# A nanobody against a Mycolicibacter tail assembly chaperone

The nanobody covers a surface of the Mycolicibacter tail assembly chaperone where a β-strand runs beside helices rich in aspartate and glutamate. Initially, its CDR3 loop lies along the strand and its CDR2 loop faces the helices. All structures and binding effects described here come from computation, not experiment.

The target sequence is: MSDDVTVDRPEFGNYPAGTEVFSAKFDAEDFLDPEFNDGREYPDGAIISIKRGKPIPQAWIIRHAGMDYDLRLKLYLKIFADDDALMAIFDLNDEAYKEFFDAWDEDGGVTPGKSPRSTKPSKRKKRR

The starting nanobody is: QVQLQESGGGLVQPGGSLRLSCAASGDILSNYVVGWYRQAPGHQRELVAVKKNGRPGKYTESVKGRFTISRDNARKMVYLQMNSLKPEDTAVYYCNAERRYYTGPLSDDTDYWGQGTQVTVSS

This is the structural model for those sequences.
Amino acid sequence: MSDDVTVDRPEFGNYPAGTEVFSAKFDAEDFLDPEFNDGREYPDGAIISIKRGKPIPQAWIIRHAGMDYDLRLKLYLKIFADDDALMAIFDLNDEAYKEFFDAWDEDGGVTPGKSPRSTKPSKRKKRR
Amino acid sequence: QVQLQESGGGLVQPGGSLRLSCAASGDILSNYVVGWYRQAPGHQRELVAVKKNGRPGKYTESVKGRFTISRDNARKMVYLQMNSLKPEDTAVYYCNAERRYYTGPLSDDTDYWGQGTQVTVSS
């Protein structure tokens, strides 16, 4: 017999066998309205998986110090997430997005307040 | 190894009230979405209420305004206050906890159910 109340959530994020992943269950309400998601809908919610995080190496931060914040964040996230997972992550509403990354940072041992996602630079890195 | 135990069910007259309680073992409530489901004879189990930590409860339409889900993380309790009960609310009520975040390659158990408590609204 099939499970009576089990939600069969589509899964996002595919990784080689043995990869340590961090997974989150989302419901339909956790996603932005389809007009903000290029028409994508999540009526059954989703399971989104990304690789388990790590503290960002200082050398990596220094190497990318002059990069625009949003571009650097996307580059960083591509180390841990395939394209399908990133698409689904960026389809989350603001509350679900923040909760997901707070939990991911905690799982990965990132010191609170030192995550690149916890403080966004507010000025241009280089002025002309 | 998470266990959930419901209590508070019983026989009540239409228009009456009951409060269901669900005691959880372990420290599962902060990382879990908790909920109440019910199953009447001859029917599939249906969602009644669900509660994410820090968010308002959400309810199936037939119970809105009559039922209130709450949780007490310090006491590891989930509650369902049921007011203005109707005969159609007669069912076995199940407490549920579903893990929001998890690690591991696959199918760790992320979904836990109690044994159920009977609620009967009848003459």
């Amino acid at each position: 017999m099939s499970d009576d109340v089990t939600v069969d959530r589509p899964e996002f994020g595919n990784y080689p066998a043995g990869t340590e992943v961090f997974s989150a269950k989302f419901d339909a309400e956790d996603f932005l309205d389809p007009e903000f998601n290029d028409g994508r809908e999540y009526p059954d919610g989703a399971i989104i998986s990304i690789k388990r995080g790590k503290p960002i190496p200082q050398a990596w931060i220094i190497r990318h110090a002059g990069m625009d914040y949003d571009l650097r964040l996307k580059l960083y996230l591509k180390i841990f997430a395939d394209d399908d997972a990133l698409m689904a992550i960026f389809d989350l509403n603001d509350e679900a997005y923040k909760e997901f990354f707070d939990a991911w940072d905690e799982d990965g041992g990132v010191t609170p307040g030192k995550s690149p996602r916890s403080t966004k630079p507010s000025k241009r890195k280089k002025r002309r | 190894q998470v266990q959930l135990q419901e209590s508070g069910g019983g026989l009540v007259q239409p228009g009456g009230s009951l409060r269901l309680s669900c005691a959880a073992s372990g420290d599962i409530l902060s990382n879990y979405v908790v909920g109440w489901y019910r199953q009447a004879p001859g029917h599939q189990r249906e969602l009644v209420a669900v509660k994410k930590n820090g968010r308002p409860g959400k309810y199936t339409e037939s119970v809105k305004g009559r039922f209130t889900i709450s949780r007490d993380n310090a006491r590891k309790m989930v509650y369902l206050q049921m007011n203005s009960l109707k005969p159609e609310d007669t069912a076995v009520y199940y407490c549920n906890a579903e893990r929001r975040y998890y690690t591991g390659p696959l199918s760790d158990d992320t979904d836990y159910w109690g044994q159920g408590t009977q609620v009967t609204v009848s003459s």

Numbering is sequential along each chain, with no antibody scheme applied. Every mutation is in the binder, and each mutant is made from and compared with the best design so far, the incumbent.

## CDR2 and the CDR3 strand

What happens when N53R and G54R in CDR2 are combined with L106I in CDR3?

The modelled interface improves, and this mutant becomes the incumbent. None of the original residues touches the target steadily. Now both arginines lie against target E99, with R53 forming a salt bridge to target E106 and R54 to target D102, despite the nearby positive charge of target K98. I106 rests on target S23, K25 and I47.

The pose also shifts: binder R100 gains a salt bridge to target D27, while binder E98 loses one to target R9. Charge complementarity plausibly helps, but the credit cannot be divided among the mutations.

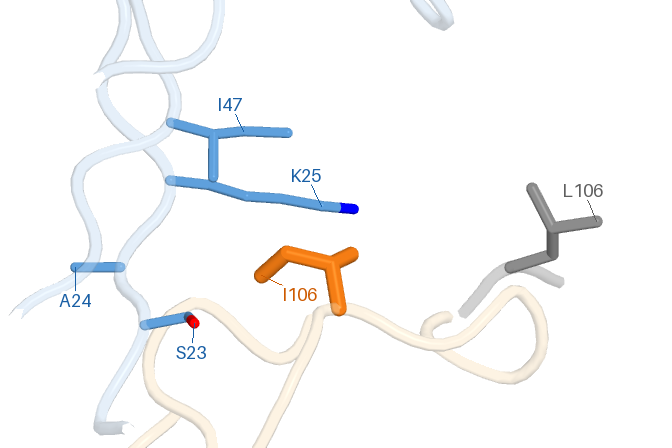
L106I beside target S23, A24, K25 and I47, with the old binder laid onto the new pose, the old side chain gray, the new one orange and target residues blue. Here and below, any dashes link polar atoms that lie close in one sampled model; some don't hold up in repeat predictions, and the text doesn't count them.

What does Y102T do in CDR3?

It is predicted to be advantageous and is carried forward. Both residues form a backbone hydrogen bond with target S23, so the ring is unnecessary for that pairing. Nearby, binder R100 gains a hydrogen bond to the backbone of target K25, and binder Y101 trades contact with target F100 for E99. Threonine favors extended backbones, which may suit pairing with the target's strand.

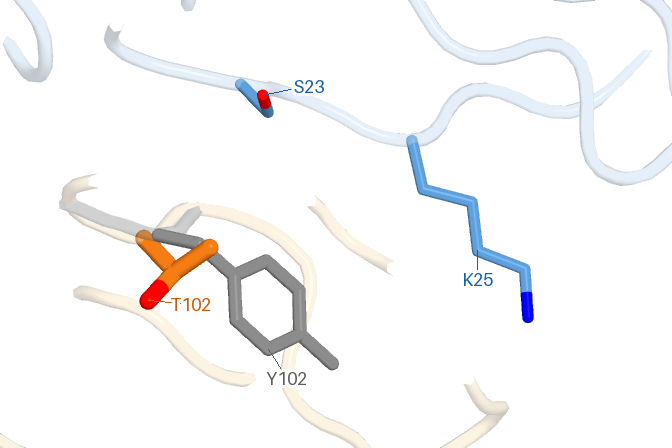
Y102T with target S23 and K25.

How does P105V fare?

The modelled interface deteriorates sharply, and no reliable pose emerges. The proline only grazes target V21 and S23, so lost contacts hardly explain this. Its rigid ring may instead hold the turn of CDR3 in shape.

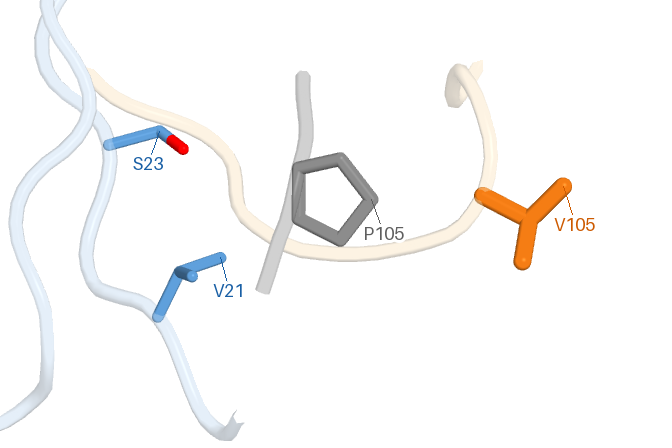
P105V laid onto the earlier design's pose, near target V21 and S23.

## CDR2 and the acidic helices

What follows from K52R, R53N and R54N together?

The combination is predicted to be damaging. Binder K52 forms salt bridges with target D27, E29 and D30, whereas arginine there keeps only the last two. N53 just brushes target E99 and loses the bridge to target E106, and N54 loses the bridge to target D102. Less positive charge against an acidic surface is a likely cause, though no mutation is isolated.

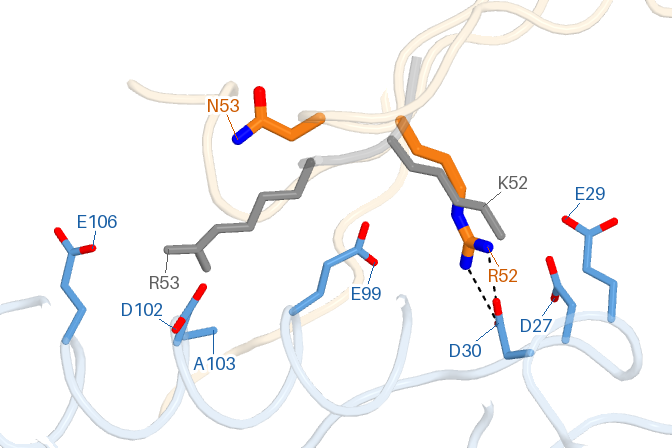
K52R and R53N among target D27, E29, D30, E99, D102, A103 and E106.

How does the binder respond to R54G, I106P and S107G?

Its modelled interface deteriorates greatly. G54 cannot bridge to target D102, and P106 gives up the isoleucine's contacts with target S23 and I47. Position 107 has no steady contact either way. The pose shifts, and binder R53 loses its hold on target E99, A103 and E106, so both loops give up contacts.

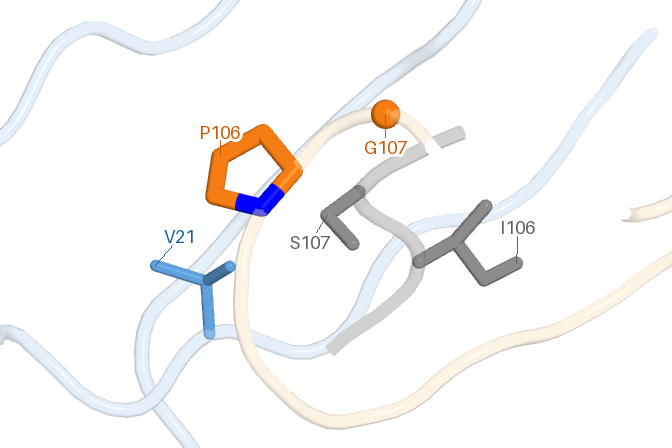
I106P and S107G near target V21, with the old binder laid onto the new pose.

And what of R54G alone?

This is predicted to be severely damaging. The salt bridge to target D102 disappears, and neighboring R53 no longer rests on target A103. The single mutation shows that R54 matters in the model, probably by supplying charge and steadying the loop against the helix.

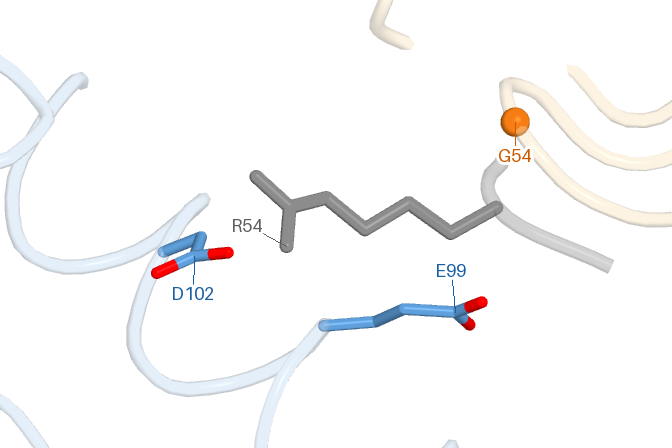
R54G with target E99 and D102.

## The CDR3 tip and the adjoining helix

What is the effect of T103D in CDR3?

The modelled interface deteriorates. The threonine lies against target R52 and hydrogen-bonds to target D107. Aspartate gains a salt bridge with that arginine but puts a negative charge beside D107. The repulsion and lost hydrogen bond seem to outweigh the new pair.

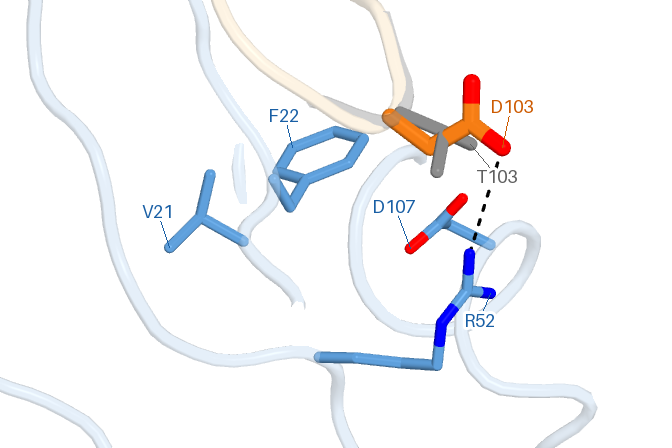
T103D with target V21, F22, R52 and D107.

Where do R53K, Y101V and T103N leave the design?

They are predicted to be highly damaging, and the binder cannot be placed with confidence. In the incumbent, Y101 spans strand and helix, touching target F22, A24, F26, E99 and A103. Valine is probably too small to do this. However, binder R53's bridge to target E106 and binder T103's hydrogen bond to target D107 are also at stake, so the blame is unresolved.

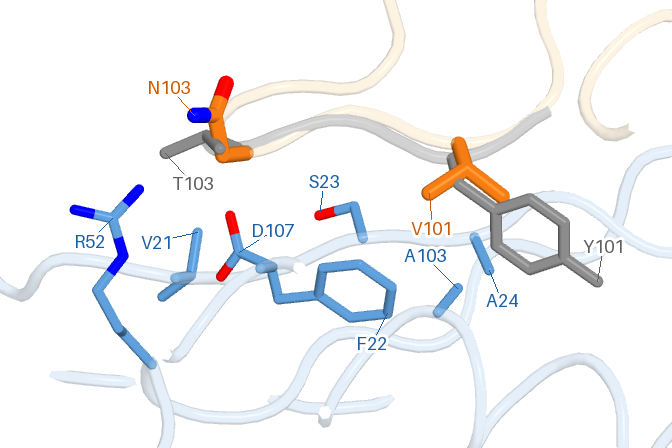
Y101V and T103N with target V21, F22, S23, A24, R52, A103 and D107.

What comes of R53L, T103A and I106L?

Together they make the modelled interface deteriorate. L53 still meets target E99 but cannot form a salt bridge with E106. A103 in the binder still touches target R52 but lacks a hydroxyl for target D107. L106 lies on target S23, A24 and K25, leaving I47. Much of the packing survives, which suggests that the lost polar contacts matter.

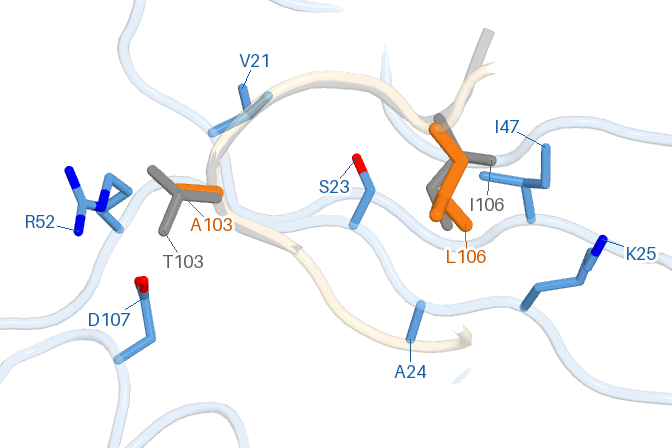
I106L and T103A with target V21, S23, A24, K25, I47, R52 and D107.

How do R54W, R55W and P105I fare as a set?

The predicted damage is large, with no dependable pose. The mutant removes R54's salt bridge to target D102 and R55's bridges to target D30, E95 and E99. Bulky, neutral rings seem poorly matched to these carboxylates, but the loss of binder P105 could also be responsible.

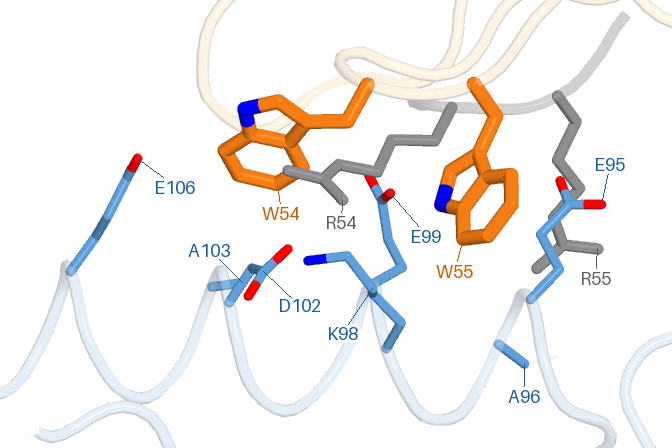
R55W and R54W facing target E95, A96, K98, E99, D102, A103 and E106.

## The CDR3 flanks and surrounding loops

What do R99L and S107P do in CDR3?

The pair is predicted to be advantageous, giving a new incumbent. Binder R99 has no steady target contact, L99 only skims target K25, and neither residue at binder position 107 engages the target. Contacts do not explain the gain. One or both mutations may help shape the loop.

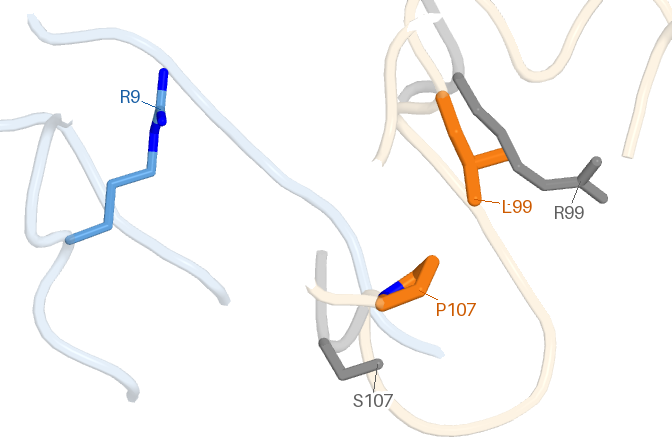
S107P and R99L with target R9.

What happens with K58S in CDR2?

It is predicted to be tolerated, with no clear gain, so the incumbent stays. The lysine's salt bridge to target E29 goes, and serine makes no steady contact. This bridge appears dispensable, perhaps because binder K52 also pairs with E29.

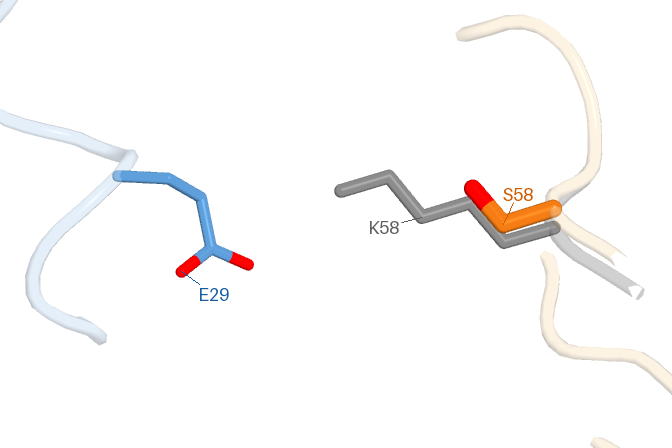
K58S with target E29.

What results from pairing R54G with T103Y?

The modelled interface deteriorates. Glycine removes the bridge to target D102, along with the like-charge encounter with target K98. The tyrosine lies against target E20 and R52 but lacks threonine's hydrogen bond to target D107. R54G could account for the decline, leaving the tyrosine's own effect uncertain.

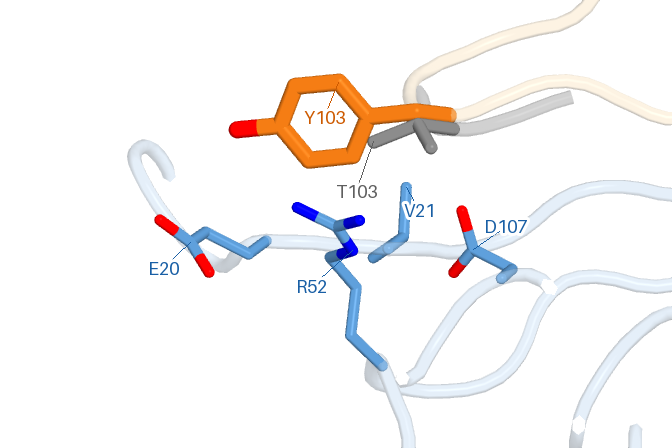
T103Y with target E20, V21, R52 and D107.

How does L99E affect the design?

It is predicted to be strongly damaging. Leucine and glutamate both make only glancing contact with target K25, so direct contacts offer no explanation. Added negative charge may be unwelcome near an acidic target, or it may disturb CDR3 itself.

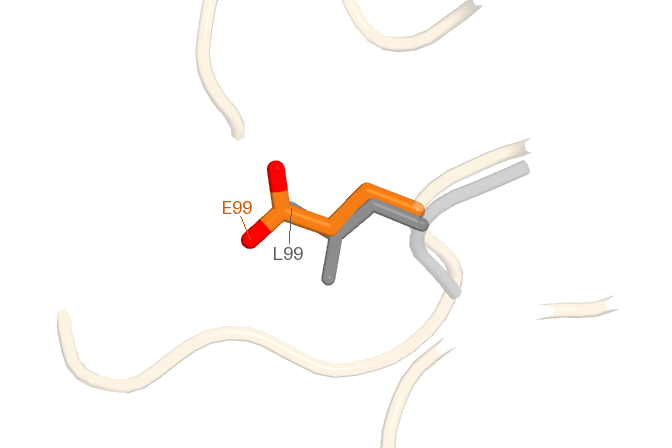
L99E, with no target residue close enough to be drawn.

What about R55S, K58R and R100I?

With these mutations the modelled interface deteriorates. S55 hydrogen-bonds to target E95 but loses the salt bridges to target D30 and E99, while R58 preserves the bridge to target E29. I100 keeps the backbone pairing with target K25 and ends a like-charge approach to target R9, but gives up arginine's additional contacts with K25 and its bridge to target D27. Binder K52 also loses D27. The lost charge pairs probably contribute, though their shares are unknown.

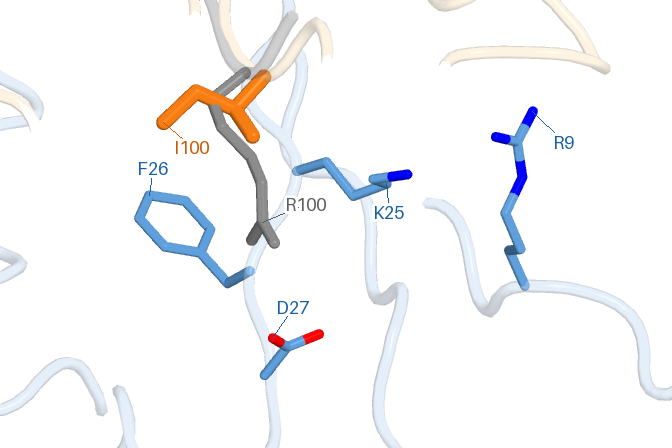
R100I with target R9, K25, F26 and D27.

What does I28S change in CDR1?

The modelled interface is essentially unchanged, and the mutation is not kept. Neither residue contacts the target steadily. Binder R53 loses its contact with target A103, at no evident cost.

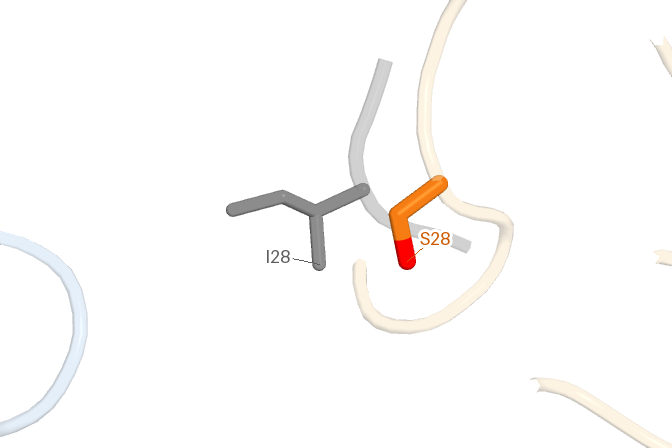
I28S, with no target residue near enough to be shown.

## The interface as a whole

The best design carries N53R, G54R, R99L, Y102T, L106I and S107P. Its modelled interface is confidently placed and greatly improved over the start.

Its sequence is: QVQLQESGGGLVQPGGSLRLSCAASGDILSNYVVGWYRQAPGHQRELVAVKKRRRPGKYTESVKGRFTISRDNARKMVYLQMNSLKPEDTAVYYCNAELRYTTGPIPDDTDYWGQGTQVTVSS

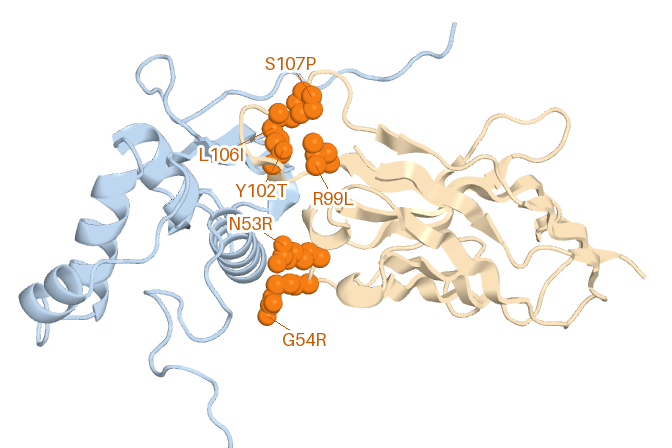
The final complex, with the target pale blue, the binder pale orange and side chains that differ from the start as orange spheres.

The predictions favor long, positively charged side chains in CDR2. Binder K52 and R55 serve the target's acidic cluster of D27, E29, D30 and E99, while R53 and R54 reach target E106 and D102. The evidence is most direct for R54, and the charge at binder position 58 appears optional.

In CDR3, they favor backbone pairing of R100, T102 and G104 with target K25, S23 and V21. The best design adds arginine's reach to target D27, an aromatic Y101 between strand and helix, a small neutral hydroxyl at T103 for target D107, and a hydrophobic I106 against target I47. Binder R100, Y101 and I106 are changed only in combination, so their individual weight is less certain.

The predictions also favor keeping binder P105, L99 and P107, the last two adopted together, although all three make little or no target contact. They argue against stripping positive charge from binder positions 53 to 55, replacing P105, or placing acidic side chains at binder positions 99 and 103.